The target is a bacterial carrier domain-containing protein: MSDPGAVQRRIADWFLKSLHLEIPSPETDLLETGVLDSLGFVELVFYLEKEFGVKITLDQVEIDNFRSVERIAAFLLNGSGATQLAERRS

The starting antibody Fv, with heavy (HC) and light (LC) chains each numbered sequentially: VH: EVQLVESGGGLVQPGGSLRLSCATSGYNISDYGMHWMRQAPGKGLEWVAGIDVLFDIPSYADSVKGRFTISVDKSKNTLYLQMNSLRAEDTAVYYCARANNKKIFPLPFGFDVWGQGTLVTVSS VL: DIQMTQSPSSLSASVGDRVTITCRASQDIYNLLNWYQQKPGKAPKLLIYYASSLQSGVPSRFSGSGSGTDYTLTISSLQPEDFATYYCQQDLRKPFTFGAGTKVEIK

The predicted pose of the binder on its target:
Amino acid sequence: MSDPGAVQRRIADWFLKSLHLEIPSPETDLLETGVLDSLGFVELVFYLEKEFGVKITLDQVEIDNFRSVERIAAFLLNGSGATQLAERRS
Amino acid sequence: EVQLVESGGGLVQPGGSLRLSCATSGYNISDYGMHWMRQAPGKGLEWVAGIDVLFDIPSYADSVKGRFTISVDKSKNTLYLQMNSLRAEDTAVYYCARANNKKIFPLPFGFDVWGQGTLVTVSS
Amino acid sequence: DIQMTQSPSSLSASVGDRVTITCRASQDIYNLLNWYQQKPGKAPKLLIYYASSLQSGVPSRFSGSGSGTDYTLTISSLQPEDFATYYCQQDLRKPFTFGAGTKVEIK
Repeated sequence: MSDPGAVQRRIADWFLKSLHLEIPSPETDLLETGVLDSLGFVELVFYLEKEFGVKITLDQVEIDNFRSVERIAAFLLNGSGATQLAERRS
Repeated sequence: EVQLVESGGGLVQPGGSLRLSCATSGYNISDYGMHWMRQAPGKGLEWVAGIDVLFDIPSYADSVKGRFTISVDKSKNTLYLQMNSLRAEDTAVYYCARANNKKIFPLPFGFDVWGQGTLVTVSS
Repeated sequence: DIQMTQSPSSLSASVGDRVTITCRASQDIYNLLNWYQQKPGKAPKLLIYYASSLQSGVPSRFSGSGSGTDYTLTISSLQPEDFATYYCQQDLRKPFTFGAGTKVEIK
């Protein structure tokens, strides 16, 4: 749960399996490369909500958190995301 | 005040070309997605093309792909639509519009500013 | 492509009436649905974005609701200046498609 590398691998695996996109590295810019369009972004958000038990409000997203796999993982492991995952079954 | 002003419409024969311009003012064109919509006389609205201005990533409706090119000259704050191989079904009022784009590049959240449109007529 | 089916195609109503226009998407669009007003000879004007968020400067008599595939624009008390054609439009997937429009005529 707190391993950034494991989180990054789970997200990268989802990109490969669900969007057919091989992400070359955790630092790859998902927006500048153009590989993450509107549908892909919405599907990513749903995946993250389901897989990691977090709430992401589409009209309040800070887009810099979604520019790379490593930034997404850091966003998930930041206090609000990590707190929500830790408390899911309490 | 944010303003969008289209120009370059006119009468053209089938197979001909036109270049539409959309002069923008009152904001930084690189901060928003920019789009072209069209409306055939007496008909509804159709999205034609869009561009992520910051990253220079264009997209097109299938009906115009390969014939139309969207582009931006950031130094002139001007959006363009190069229209080649024009057909009768391309006859419409063409609008440029700005994505609402409230901090999310992939999702426009509607188009909040529109120009007044420029008429393109494709007829023999 | 996501098809947007808008109904009715036209309606007539009196000043003060409550008017409801519907829009159905061919798939779930996750509230990524916008509403526009267009008056004859004018560009469209954004009224509602993200299904229910009211655009700045738009009168509060306009509201949007719905989820999934089914969305509604409501005008709570129709005014003479509301004579126009109304369009829905989805933001989920390019091409960003519009409904065919609903023409609202004031009696």

All structures and effects on binding described here are computed, and none has been tested experimentally.

## Step 1: HC 105 and 107, LC 91

Serine goes in place of HC Phe105, methionine in place of HC Leu107, and threonine in place of LC Asp91. On the target, Phe105 packs against Ile63, Leu107 against Ser38, Phe41 and Val42, and Asp91 grazes Ser38.

Computed binding goes down. Ser105 only brushes the target, Met107 loses Val42, and Thr91 has no lasting contact. Reduced hydrophobic packing is a likely cause.

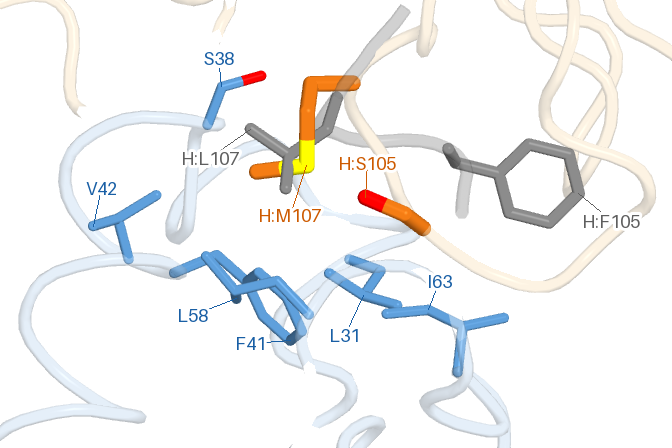
HC Ser105 and Met107 near target Phe41, Val42 and Ile63, with old side chains gray, new ones orange and target residues blue. The close-ups each come from a single predicted structure, whose polar contacts are dashed; the discussion ignores those that don't recur across predictions.

## Step 2: HC 106, LC 96

Tyrosine goes in place of both HC Pro106 and LC Phe96. The CDR-H3 proline sits against target Asp37, Phe41 and Ile63, while Phe96 skims Ser38.

Predicted binding is much weaker, with no reliable pose to interpret. Losing proline's backbone constraint may unsettle the loop.

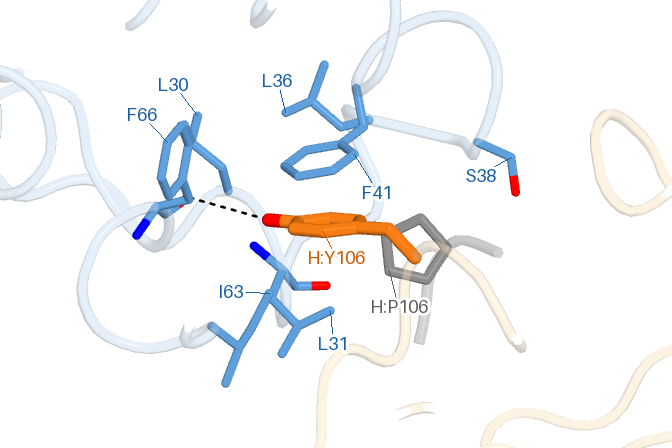
Tyrosine in place of HC Pro106, near target Leu31, Phe41 and Ile63.

## Step 3: HC 104 and 106

Here we have glutamate in place of HC Ile104, which contacts target Val61, and glycine in place of HC Pro106.

The calculation strongly disfavors the pair and finds no convincing pose. Plausibly, glycine loosens the loop while glutamate brings negative charge toward an acidic stretch of the target.

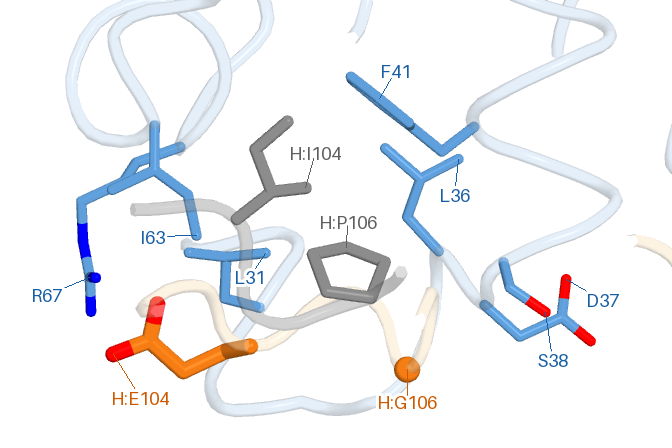
HC Glu104 and Gly106, with target Asp37, Phe41 and Ile63.

## Step 4: HC 55, LC 93

This step puts leucine in place of HC Phe55 and lysine in place of LC Arg93. Phe55, in CDR-H2, rests on target Leu31 and Glu32, and Arg93 lightly touches Ser38 and Leu39.

Though conservative, the mutations are predicted to impair binding severely. The pose is uncertain, so contacts cannot explain why.

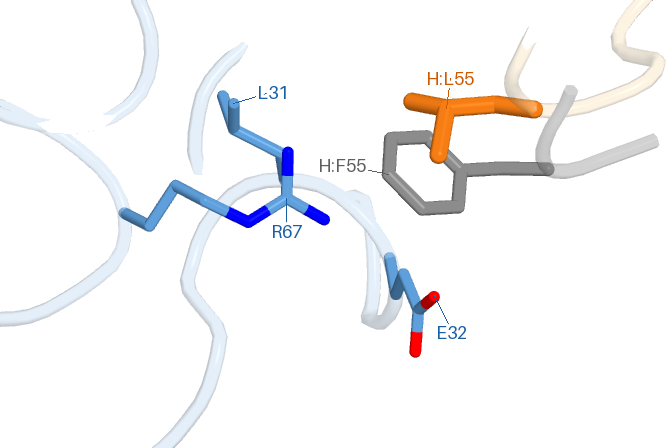
Leucine in place of HC Phe55, beside target Leu31 and Glu32.

## Step 5: HC 52 and 104, LC 93

The mutations are lysine in place of HC Asp52, leucine in place of HC Ile104, and aspartate in place of LC Arg93. Asp52 has no stable target contact, Ile104 lies against Val61, and Arg93 grazes Ser38 and Leu39.

Predicted binding is stronger, and this becomes the parent sequence. Lys52 hydrogen bonds to the target's Leu36 backbone and Asp93 packs against Leu39, while Leu104 lets go of Val61. The new contacts may outweigh that loss, but no mutation is tested alone.

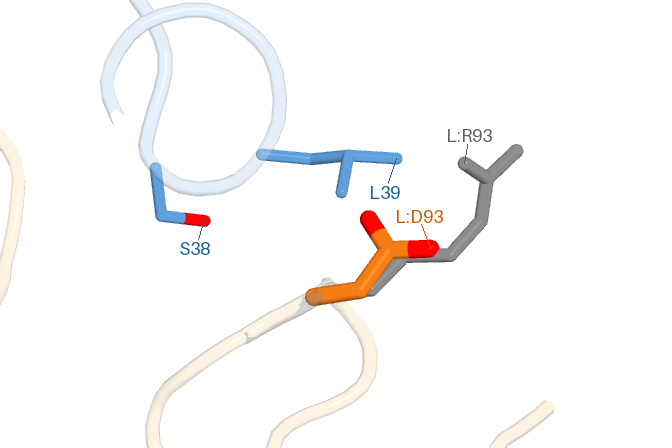
Aspartate in place of LC Arg93, beside target Ser38 and Leu39.

## Step 6: HC 105, LC 30

Tyrosine goes in place of HC Phe105, which now contacts target Phe41, Val61 and Ile63. Arginine goes in place of LC Tyr30, a CDR-L1 residue covering target Val42 and Phe46.

The combination is predicted to be deleterious. Tyr105 hydrogen bonds to the Val61 backbone but leaves Phe41, and Arg30 misses Phe46. The polar gain may not repay the lost aromatic packing.

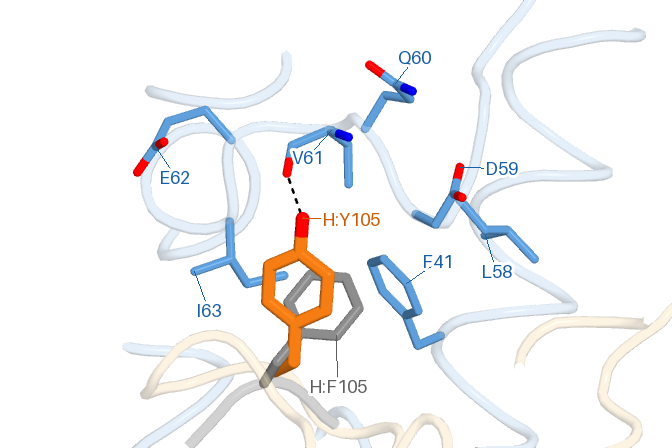
Tyrosine in place of HC Phe105, near target Phe41, Val61 and Ile63.

## Step 7: HC 105 and 106, LC 30

The same two mutations are joined by tyrosine in place of HC Pro106, which contacts target Phe41 and Ile63.

Computed binding falls below that of the parent sequence. Tyr106 reaches target Leu31, Leu36, Phe41 and Phe66, and hydrogen bonds to the Phe66 backbone. Arg30 keeps Val42 and Phe46, but Tyr105 leaves Phe41 and Val61 for Leu31. The bulkier loop may fit less well despite its new contacts.

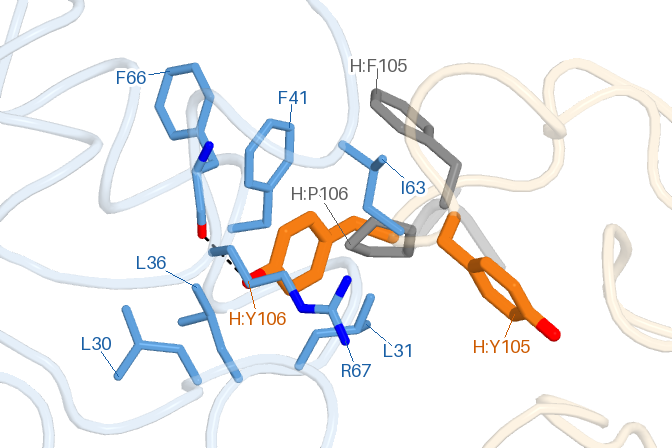
HC Tyr105 and Tyr106, with target Leu31, Phe41, Ile63 and Phe66.

## Step 8: HC 54 and 105

Glycine goes in place of HC Leu54, which has no lasting target contact, and tyrosine in place of HC Phe105, which lies against target Phe41, Val61 and Ile63.

The calculation favors this pair, making it the new parent sequence. Tyr105 retains that packing and adds a hydrogen bond to the target's Leu58 backbone, so here the hydroxyl seems to supplement the ring's fit. Gly54 stays off the target but could help by relaxing CDR-H2, so the credit cannot be divided.

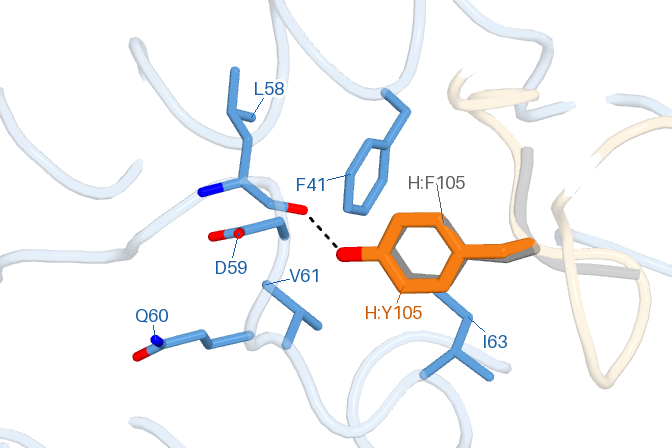
Tyrosine in place of HC Phe105, with target Phe41, Leu58, Val61 and Ile63.

## Step 9: HC 101 and 106

This step has lysine in place of HC Asn101, which makes no steady contact, and tyrosine in place of HC Pro106, now against target Leu31, Phe41 and Ile63.

Computed binding drops sharply. Lys101 meets target Asp59, and Tyr106 adds Leu36 and a hydrogen bond to the Phe66 backbone. However, HC Tyr105 loses Phe41, Val61 and its Leu58 hydrogen bond, suggesting that the new ring displaces its neighbor.

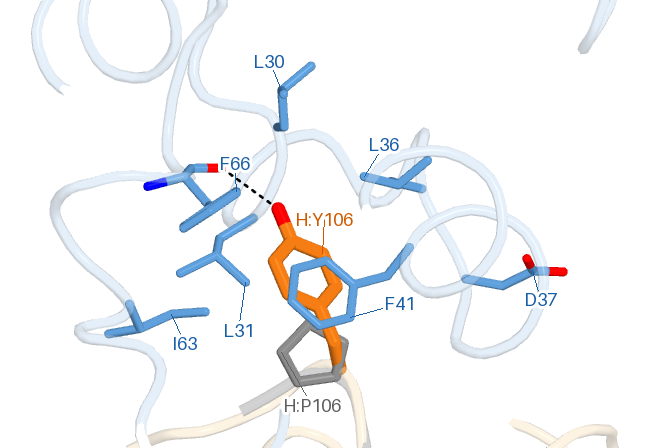
Tyrosine in place of HC Pro106, among target Leu31, Leu36, Phe41 and Phe66.

## Step 10: HC 106, LC 30 and 96

Tyrosine goes in place of HC Pro106 and LC Phe96, with arginine in place of LC Tyr30. On the target, Pro106 contacts Leu31, Phe41 and Ile63, Phe96 grazes Ser38, and Tyr30 covers Val42 and Phe46.

The set is predicted to be highly deleterious. Tyr106 hydrogen bonds to the target backbone at Leu31 and Phe66, Arg30 forms a salt bridge with Glu49, and Tyr96 still only grazes Ser38. The likely cost is that HC Lys52 and Tyr105 lose their hydrogen bonds, and Tyr105 leaves Phe41.

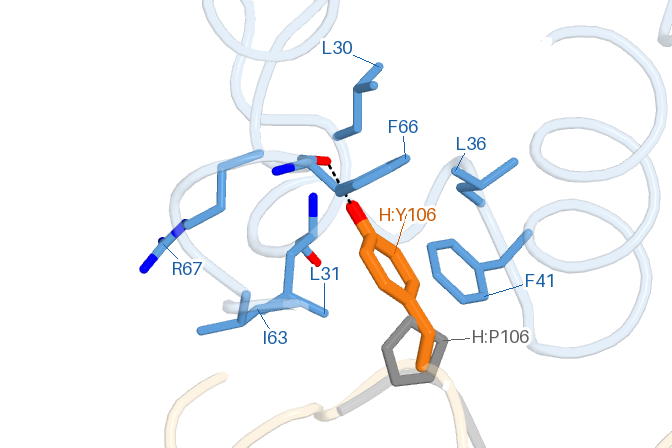
Tyrosine in place of HC Pro106, with target Leu31, Phe41 and Phe66.

## Step 11: HC 31 and 106, LC 30

Lysine goes in place of HC Asp31, which has no stable target contact. It accompanies tyrosine in place of HC Pro106 and arginine in place of LC Tyr30, at the same hydrophobic patches as before.

Predicted binding is far weaker. Lys31 does not engage the target, while Tyr106 and Arg30 repeat their contacts from step 10. The same losses at HC Lys52 and Tyr105 recur, so they do not require LC Tyr96.

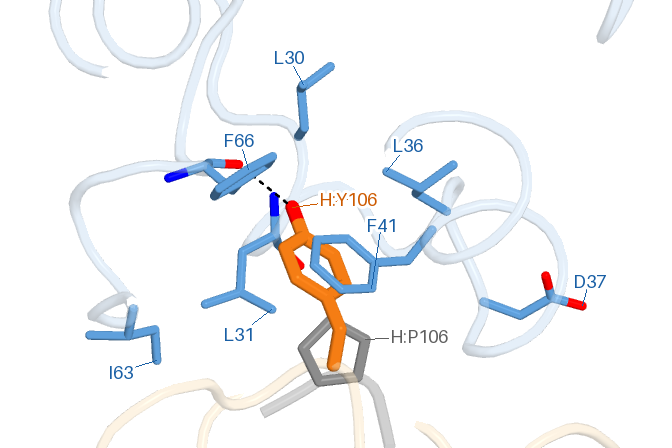
Tyrosine in place of HC Pro106, near target Leu31, Leu36 and Phe66.

## Step 12: HC 101 and 106, LC 30

Lysine in place of the noncontacting HC Asn101 and tyrosine in place of HC Pro106 return, now with arginine in place of LC Tyr30, the residue covering target Val42 and Phe46.

This is predicted to impair binding, though less than in step 9. Lys101 brushes target Asp59, Arg30 keeps only Val42, and Tyr106 again pushes HC Tyr105 off Phe41, or so it appears. The contacts do not explain why adding Arg30 softens the penalty.

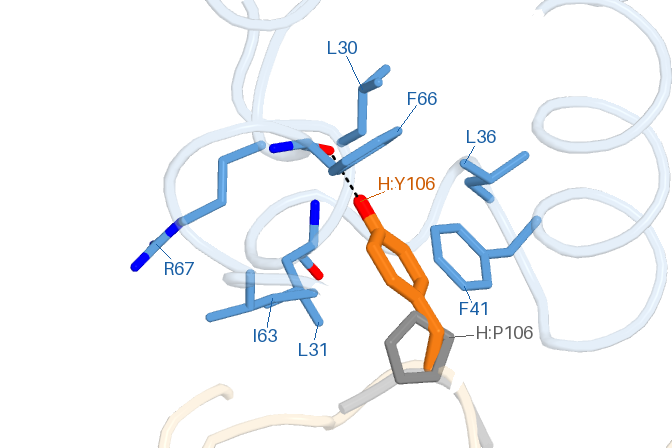
Tyrosine in place of HC Pro106, among target Leu31, Phe41, Ile63 and Phe66.

## Step 13: HC 106, LC 96

Aspartate goes in place of HC Pro106, against target Leu31, Phe41 and Ile63, and leucine in place of LC Phe96, which skims Ser38.

Computed binding goes down steeply, and no dependable pose emerges. A carboxylate probably suits this hydrophobic patch poorly, though Leu96 may contribute.

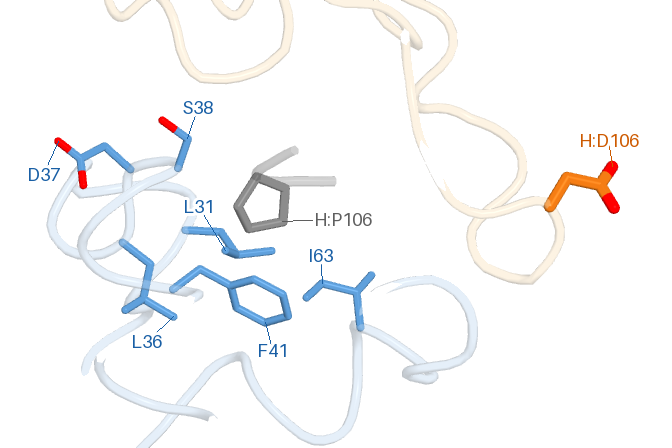
Aspartate in place of HC Pro106, overlaid on the parent sequence's pose near target Leu31, Phe41 and Ile63.

## Step 14: HC 55 and 106, LC 30

The mutations are tyrosine in place of HC Phe55, isoleucine in place of HC Pro106, and leucine in place of LC Tyr30. Together, the old residues cover target Leu31, Glu32, Phe41, Val42, Phe46 and Ile63.

This variant is strongly disfavored by the calculation, and its pose is unreliable. Hydrophobicity alone may not substitute for the original shapes.

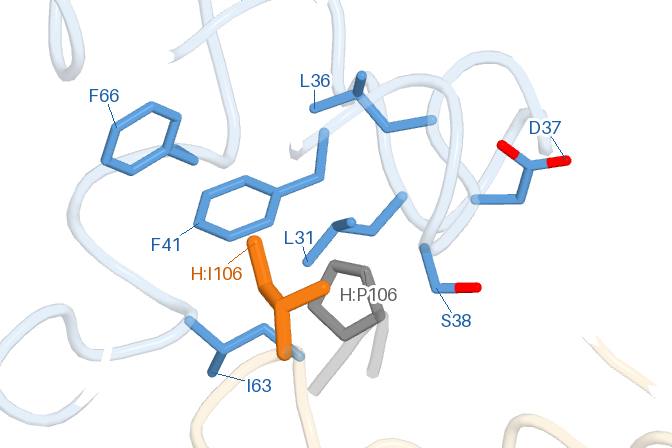
Isoleucine in place of HC Pro106, near target Leu31, Phe41 and Ile63.

## Step 15: HC 55, LC 30 and 93

Glutamine goes in place of HC Phe55, valine in place of LC Tyr30, and leucine in place of LC Asp93. The old residues rest on target Leu31 and Glu32, Val42 and Phe46, and Leu39, respectively.

Predicted binding is much weaker. Gln55 and Leu93 only brush their partners, Val30 loses Val42, and HC Lys52 loses its hydrogen bond. Looser packing across these sites is the probable reason.

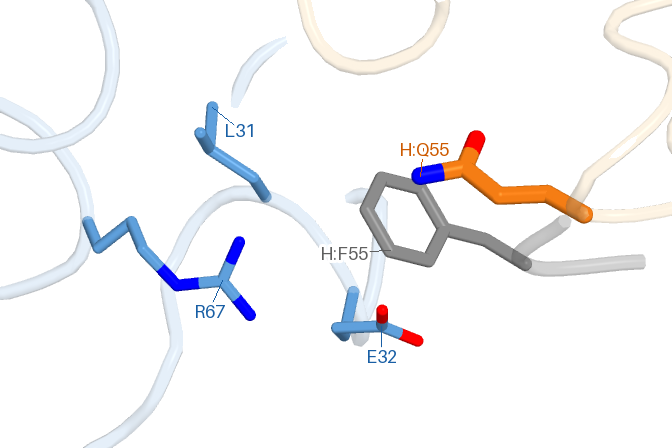
Glutamine in place of HC Phe55, beside target Leu31 and Glu32.

## What the predictions favor

The best design overall comes from step 8: VH: EVQLVESGGGLVQPGGSLRLSCATSGYNISDYGMHWMRQAPGKGLEWVAGIKVGFDIPSYADSVKGRFTISVDKSKNTLYLQMNSLRAEDTAVYYCARANNKKLYPLPFGFDVWGQGTLVTVSS VL: DIQMTQSPSSLSASVGDRVTITCRASQDIYNLLNWYQQKPGKAPKLLIYYASSLQSGVPSRFSGSGSGTDYTLTISSLQPEDFATYYCQQDLDKPFTFGAGTKVEIK

It carries HC Lys52, Gly54, Leu104 and Tyr105, plus LC Asp93. Its predicted binding is much stronger than the starting design's, with moderate confidence in the modeled interface.

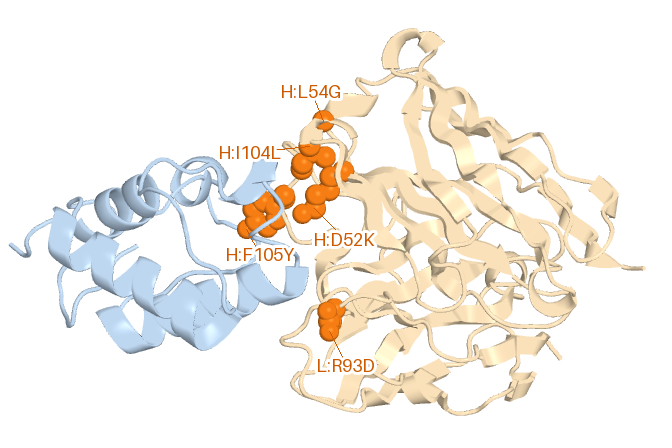
The final complex, with the target pale blue, the binder pale orange and mutated side chains as orange spheres.

The predictions favor a snug hydrophobic CDR-H3 around target Phe41: an aromatic ring at HC 105, proline at 106 and leucine at 107. Aromatics at HC 55 and LC 30 cover target Leu31 and the Val42/Phe46 patch, while HC Phe109 and LC Tyr50 rest against Asp59.

Polar contacts surround this core. HC Lys52 and Tyr105 hydrogen bond to the target backbone at Leu36 and Leu58, and HC Lys103 forms salt bridges with Glu62 and Asp64. LC Leu92 uses its backbone to bond with Ser38 and Leu39, and LC Asp93 packs against Leu39.

Above all, the calculations argue against replacing HC Pro106. Every variant changing it, HC Phe55 or LC Tyr30 is disfavored, although each carries other mutations too. New hydrogen bonds and salt bridges appear worthwhile only when the central packing survives.